# Reviewing edits to a minibinder against toxin HicA

The binder covers a surface of toxin HicA where strands and loops rich in basic side chains meet the start of a helix bearing an exposed leucine.

Target sequence: MNDEKLPILRPLELINALERIGFENTRKSKGSHFRYCHPDGRKTTVPVHKGKTIGRGLLRKILKDVNISVSELKKHL

Starting binder, 83 residues: MSPREQLKEKMEEMIRNLEAGNSRYVSSDMTFVQDLADDNRKDKLLLDVADDLNDPEDYFFDGEISVKELAKRVRKIYEKHMQ

Modelled complex:
């Protein structure tokens, strides 16, 4: 993992970045969770809790799921 | 092996690891369950288990619950659906 600062993101900001990279929502779970899949097979789940930013630990887990560096993510914010 | 049998085995493995204090495989185990639900979208049991695991997973990765508490929640979900 790079030593770059992890951004503080609202769910919509993360979702917009993932969509710009090519992810699409493929399944909505109960409890405000959305499954995102890329045509190349990468997949993750994004929680959308009104009024909350995504926790730092969870954001790290999401980036690991989708093999996206913090640097790459920032290019799409 | 059927998707439901695969799910049952994965959850039993997860419970064994977590109850032993081993959280090394939480991310890969949760991914397996979500992928299985993605591939079997007409199977309500698979969807319900994947749905139930979302909040415990979030809480765990954000440091809100311990490995022991995650184990308890995963076991509860297992008992709800796999009895």
């Amino acid at each position: 993992m790079n030593d770059e600062k992890l951004p503080i993101l609202r769910p919509l900001e993360l979702i917009n970045a993932l969509e710009r990279i090519g992810f699409e929502n493929t399944r909505k779970s109960k409890g405000s969770h959305f499954r995102y899949c890329h045509p190349d097979g990468r997949k993750t789940t994004v929680p959308v809790h009104k009024g909350k930013t995504i926790g730092r630990g969870l954001l790290r887990k999401i980036l690991k799921d989708v093999n996206i560096s913090v640097s790459e993510l920032k290019k799409h914010l | 092996m059927s998707p439901r049998e695969q799910l049952k085995e994965k959850m039993e493995e997860m419970i064994r690891n977590l109850e032993a204090g081993n959280s090394r495989y939480v991310s890969s185990d949760m991914t397996f369950v979500q992928d299985l639900a993605d591939d079997n979208r007409k199977d309500k049991l698979l969807l319900d288990v994947a749905d139930d695991l979302n909040d415990p997973e979030d809480y765990f990765f954000d440091g809100e619950i311990s490995v022991k508490e995650l184990a308890k929640r995963v076991r509860k979900i297992y008992e709800k659906h796999m009895q």

All structures and binding outcomes here are computed, and none comes from measurement.

Initially, binder helix 2 sets Gln34, Asp35 and Asp38 against the target's Arg27 and Arg35. On binder helix 3, Asp58 hydrogen-bonds to target His33 and rests against target Pro47 and Leu58, while Phe61 and Asp62 meet the target helix. Each design applies its edits to the best design so far.

## p.Leu47Val/p.Asp55Glu/p.Asp58Tyr

For these edits, the model expects binding to fall sharply. Binder Tyr58 adds packing against target His49 but gives up the hydrogen bond to target His33, which binder Glu55 now makes. Binder Asp62 loses its contacts, perhaps because the bulky ring displaces helix 3.

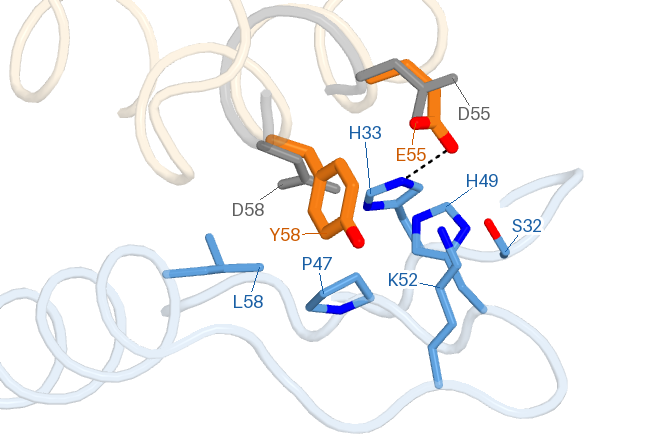
p.Asp58Tyr and p.Asp55Glu near target His33, Pro47 and His49, with old side chains gray, new ones orange and target residues blue. Dashes in these pictures mark polar contacts in a single prediction; the discussion ignores those that don't recur across predictions.

## p.Leu47Gln/p.Asn54Gln/p.Asp58Ser

In predicted binding, this design is a large step backward from the start. Binder Gln54 gains a hydrogen bond to target Ser29. Binder Ser58 still bonds to target His33, but sheds the aspartate's charge and packing, which may outweigh that gain.

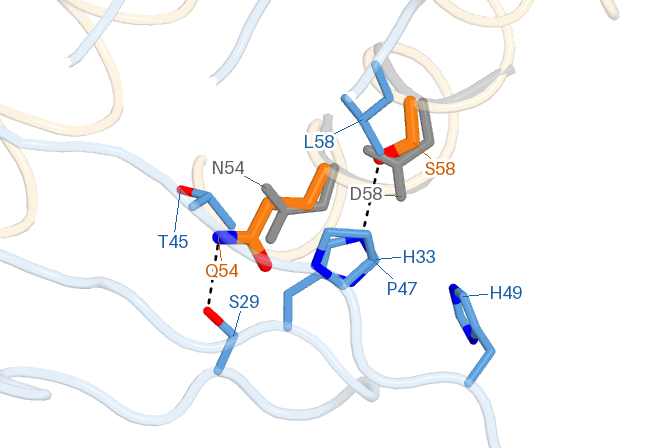
p.Asn54Gln and p.Asp58Ser near target Ser29 and His33.

## p.Gln34Phe/p.Asp35Glu

This pair yields a much looser predicted binder, with no reliable placement on HicA. Phenylalanine cannot reproduce binder Gln34's side-chain hydrogen bond to target Arg27, and the longer glutamate may fit the salt bridge to target Arg35 poorly.

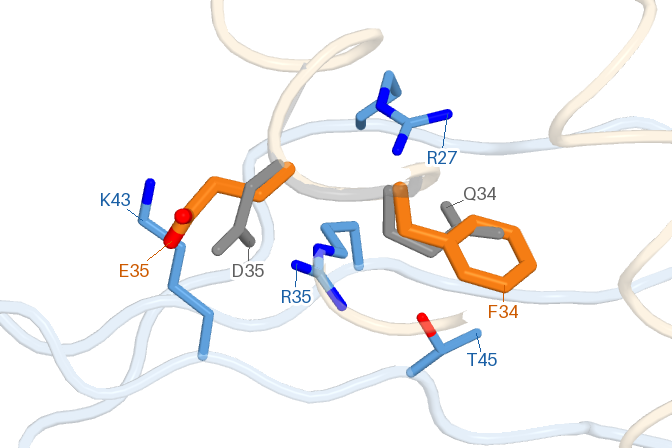
p.Gln34Phe and p.Asp35Glu, overlaid on the earlier pose, near target Arg27 and Arg35.

## p.Asp55Glu/p.Asp62Tyr

This variant's modelled affinity is far lower than the starting design's. Binder Tyr62 lies against target Gly55 and Leu58 but loses the hydrogen bond to the latter's backbone. Binder Asp58 also loses packing, suggesting that the changes disturb their neighbours.

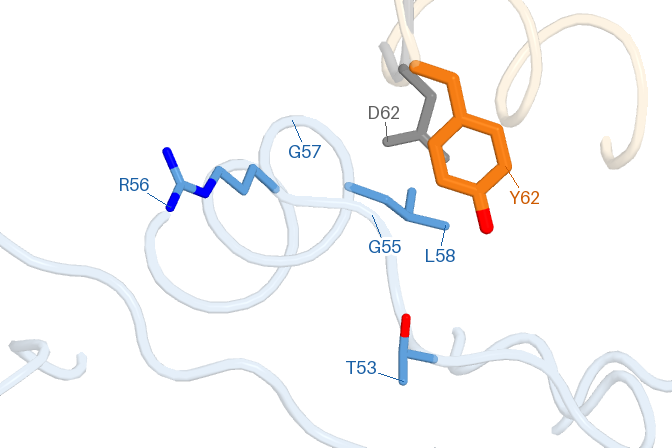
p.Asp62Tyr near target Gly55 and Leu58.

## p.Asp35Ile/p.Asp62Tyr

Here the model expects binding to drop steeply, and it finds no convincing arrangement of the complex. The replaced aspartates supplied a salt bridge to target Arg35 and a hydrogen bond to target Leu58's backbone, so the binder plausibly loses an anchor on each contacting helix.

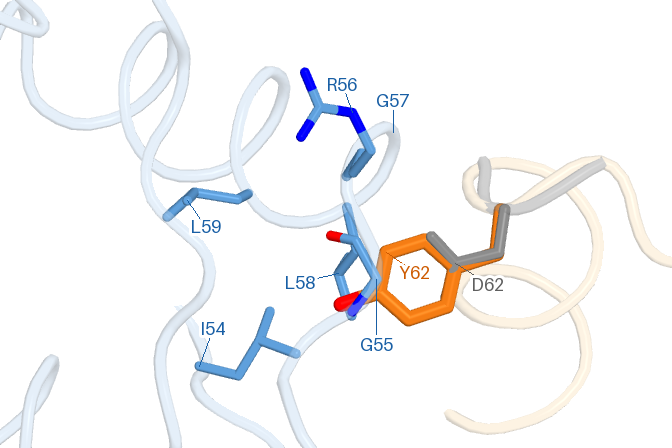
p.Asp62Tyr, overlaid on the earlier pose, near target Gly55 and Leu58.

## p.Gln34Tyr/p.Ala37Trp

For predicted binding, these edits are a major setback, and the binder's position becomes uncertain. Binder Gln34 hydrogen-bonds to target Arg27 in the starting design, while binder Ala37 only grazes it. Two large rings may crowd this polar site.

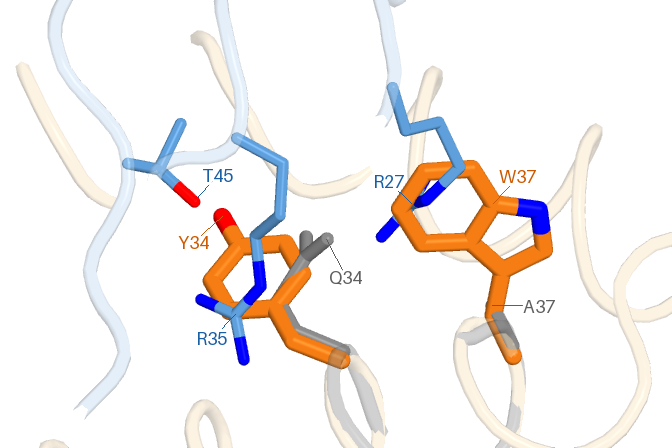
p.Gln34Tyr and p.Ala37Trp, overlaid on the earlier pose, near target Arg27 and Arg35.

## p.Gln34Asn/p.Asp58Gln

These edits produce a far weaker binder in the model. The shorter binder Asn34 still bonds to target Arg27, but the backbone hydrogen bond disappears. Binder Gln58 keeps its bond to target His33 while losing the charge and the packing on that ring. Reach and charge may both matter.

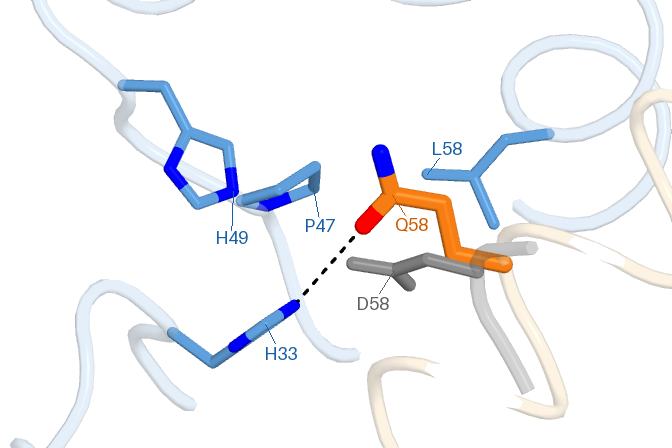
p.Asp58Gln near target His33, Pro47 and Leu58.

## p.Gln34Glu/p.Asn54Leu/p.Asp62Asn

Computed affinity is much lower than that of the best design so far. Binder Glu34 trades hydrogen bonds to target Arg27 for a salt bridge, Leu54 still packs against target His33, and Asn62 only brushes the target. New salt bridges from binder Asp38 and Asp39 to target Lys43 apparently do not compensate.

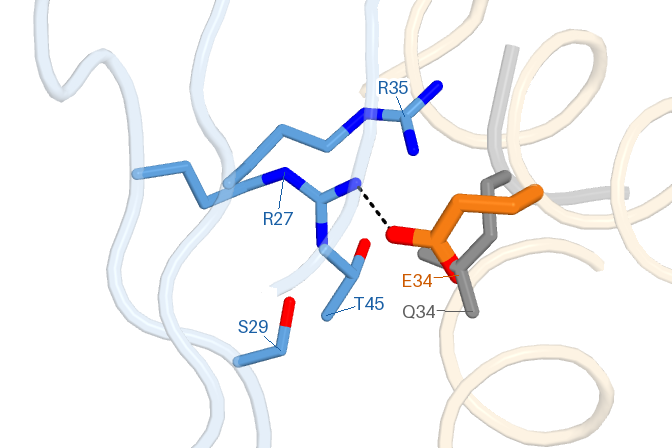
p.Gln34Glu near target Arg27 and Arg35.

## p.Arg41Gln/p.Phe61Tyr

For this pair, the model expects binding to rise, and both edits are carried forward. Binder residue 41 leaves target Thr26 to rest against target Arg27, while binder Tyr61 preserves the aromatic packing on target Leu58 and Lys61. Removing a positive charge beside an arginine may help, but neither edit is tested alone.

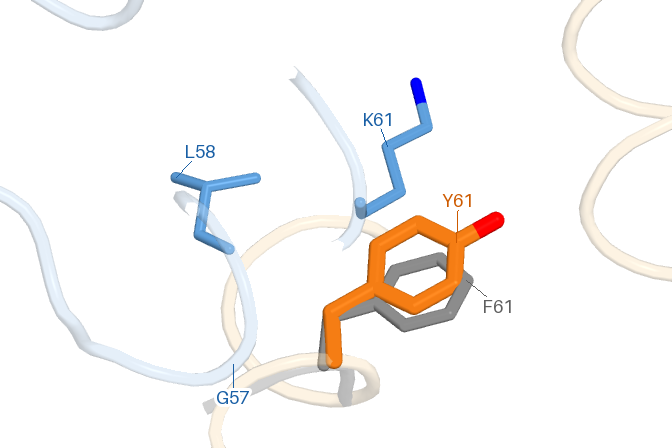
p.Phe61Tyr near target Gly57, Leu58 and Lys61.

## p.Asp38Pro/p.Ala50Ser/p.Tyr61Val

In modelled binding, this is a long step back from the best design so far. Binder Pro38 loses the salt bridges to target Arg27 and Arg35, and binder Gln34 lets go too, consistent with proline distorting helix 2. The small binder Val61 contacts target Gly57 instead of Leu58 and Lys61.

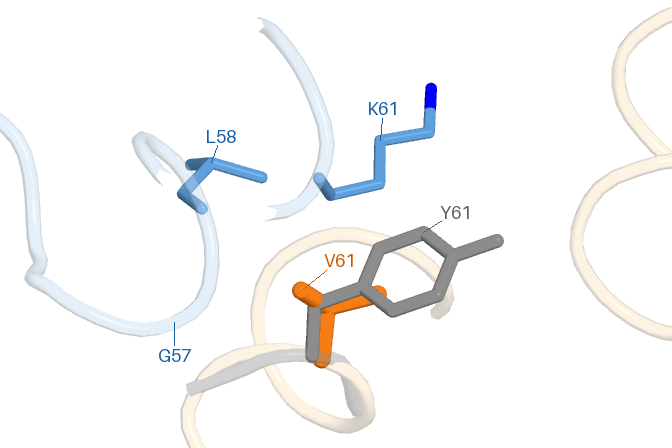
p.Tyr61Val near target Gly57, Leu58 and Lys61.

## p.Val26Leu/p.Asp62Asn

These edits yield a binder predicted to be about equivalent to the best design so far, and are not kept. Binder position 26 makes no lasting contact either way. Binder Asn62 retains the hydrogen bond to target Leu58's backbone, though not to Gly57's, suggesting that charge is dispensable here.

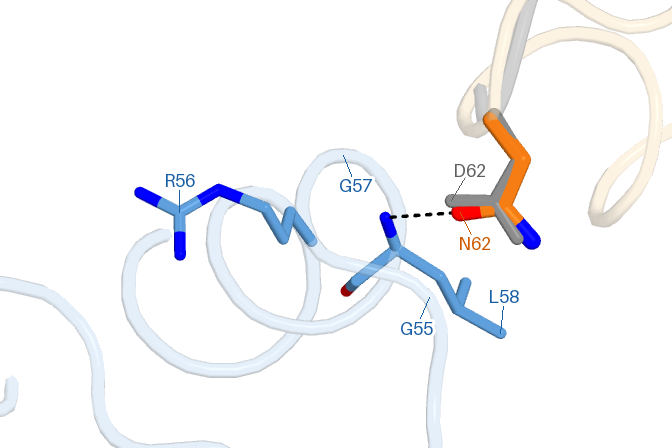
p.Asp62Asn near target Gly55, Gly57 and Leu58.

## p.Asp58Leu/p.Tyr61Glu/p.Asp62Tyr

Predicted affinity is far lower, and no dependable binding position emerges. The edits replace the binder side chains that hydrogen-bond to target His33 and the target backbone, along with the ring covering target Leu58. Their separate effects cannot be distinguished.

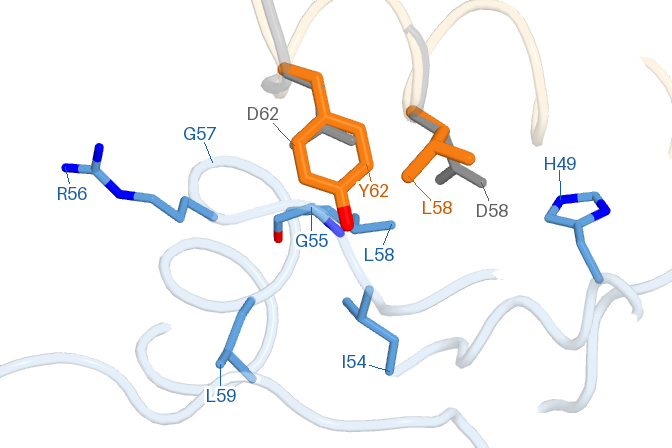
p.Asp58Leu and p.Asp62Tyr, overlaid on the earlier pose, near target His49, Gly55 and Leu58.

## p.Lys44Arg/p.Asp51His/p.Asp58Asn

With these edits, the model expects binding to fall heavily. Binder His51 packs against target Lys30 but loses the salt bridge to target Arg27, and binder Asn58 releases target His33. Binder Asp55 gains hydrogen bonds to target His33 and His49, yet removing two acids from opposite a basic surface may cost more.

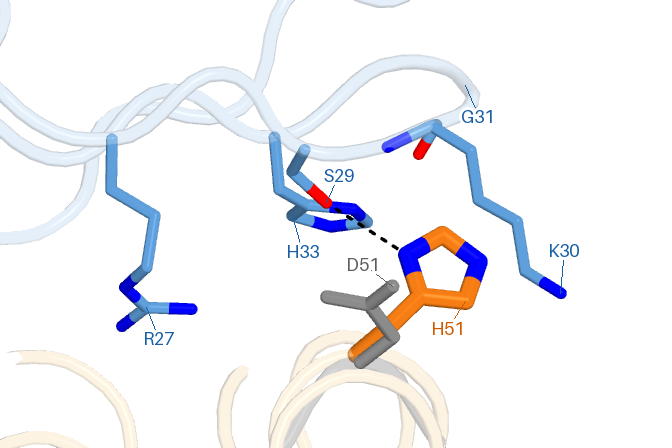
p.Asp51His near target Arg27, Ser29 and Lys30.

## p.Lys10Arg/p.Glu57Lys/p.Asp62Asn

In predicted binding, this design improves on the best design so far, and all three edits are carried forward. Binder Asn62 holds the backbone of target Gly57 and Leu58 and adds packing on that leucine. Binder Lys57 forfeits the salt bridge to target Lys61, which now hydrogen-bonds to binder Ser27. Binder Arg10 makes no stable contact, and Asp51 loses its bridge to target Arg27, so the contacts explain the gain only partly.

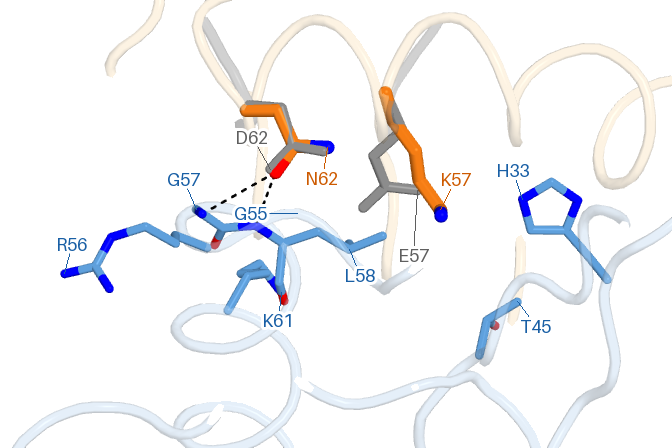
p.Glu57Lys and p.Asp62Asn near target His33, Leu58 and Lys61.

## p.Leu46Ile/p.Glu64Asp

This pair gives a binder of about the same predicted strength and is not retained. Both edits are conservative, and neither position engages HicA consistently before or after, which probably explains the result.

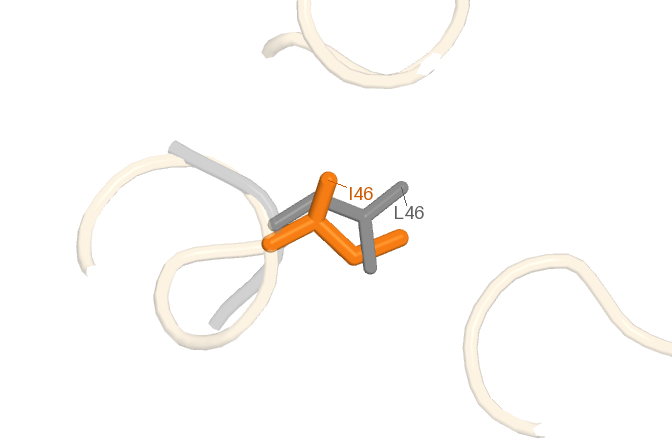
p.Leu46Ile, with no target residue near enough to draw.

## p.Ser27Thr/p.Asp58Leu

Modelled affinity is far below that of the best design so far. Binder Thr27 loses the hydrogen bond to target Lys61, and binder Leu58 loses the one to target His33 while adding contact with target Pro47. Binder Asn62 also loses contacts. Hydrophobic packing seems a poor substitute for these polar links.

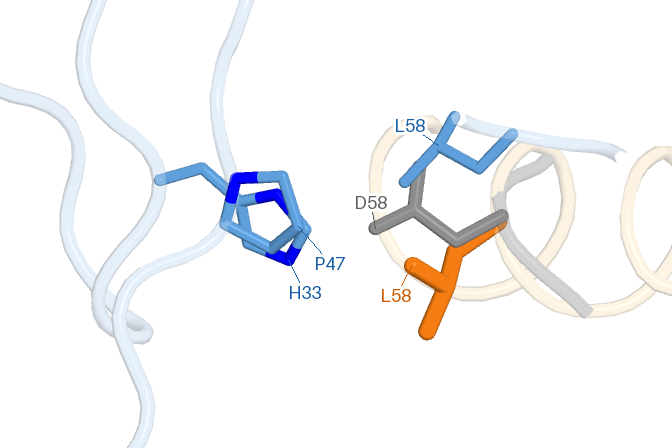
p.Asp58Leu near target His33, Pro47 and Leu58.

## p.Glu9Ala/p.Tyr59Asp

For these edits, the model expects binding to hold roughly level, and neither is kept. Binder Asp38 loses some packing against target Arg35, but the edited positions have no persistent target contact, which may be why they tolerate such different chemistry.

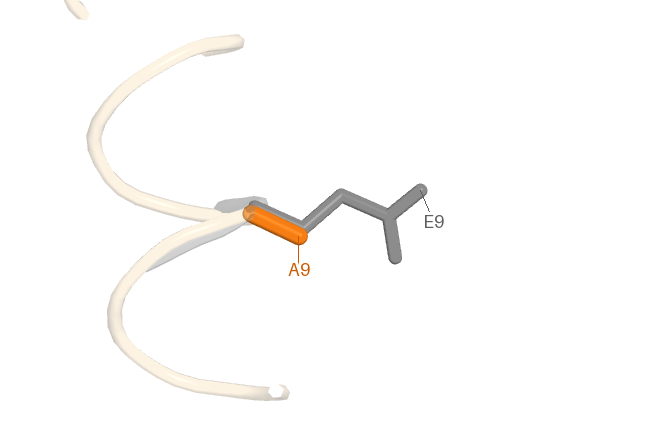
p.Glu9Ala, with no target residue near enough to draw.

## p.Gln34Asp/p.Asp51Leu

In computed binding, this pair is a large step backward. Binder Asp34 forms salt bridges with target Arg27 and Arg35 in place of glutamine's hydrogen bond, and binder Leu51 only skims target Lys30. The cost may lie elsewhere: binder Gln41 leaves target Arg27, and binder Asp48 loses its bridge to target Lys30.

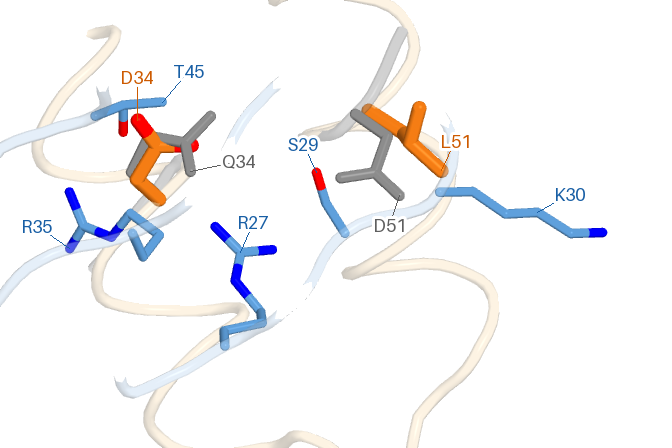
p.Gln34Asp and p.Asp51Leu near target Arg27, Lys30 and Arg35.

## The design with p.Lys10Arg/p.Arg41Gln/p.Glu57Lys/p.Phe61Tyr/p.Asp62Asn

The best design overall carries these five edits. It is predicted to bind far better than the start, with a confidently modelled interface.

Final sequence: MSPREQLKERMEEMIRNLEAGNSRYVSSDMTFVQDLADDNQKDKLLLDVADDLNDPKDYFYNGEISVKELAKRVRKIYEKHMQ

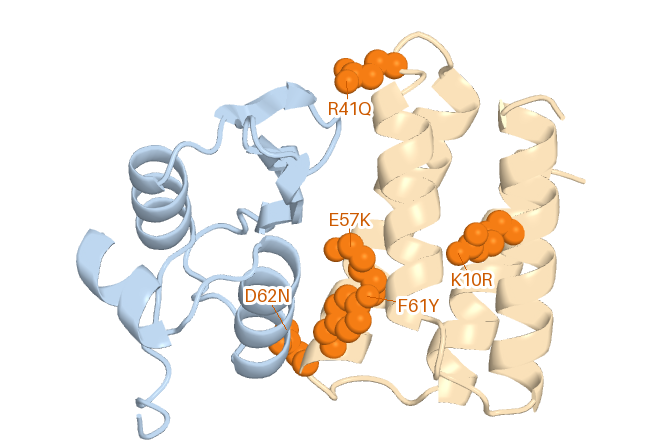
The final complex, with HicA pale blue, the binder pale orange and side chains that differ from the start as orange spheres.

The predictions favor acids facing HicA's basic residues: binder Asp35 and Asp38 at target Arg35, Asp38 also at target Arg27 and Lys43, and binder Asp48 at target Lys30. At binder position 34 they favor neutral glutamine, since designs with acids there fare much worse despite forming salt bridges. On helix 3, they favor Asp58 for target His33, an aromatic ring at 61 over target Leu58 and Lys61, and asparagine or aspartate at 62 to hydrogen-bond with the target backbone.

Because edits come in groups, these preferences are inferences. The predictions argue against replacing binder Gln34, Asp35, Asp51 or Asp58, placing proline in helix 2, or putting tyrosine at binder position 62.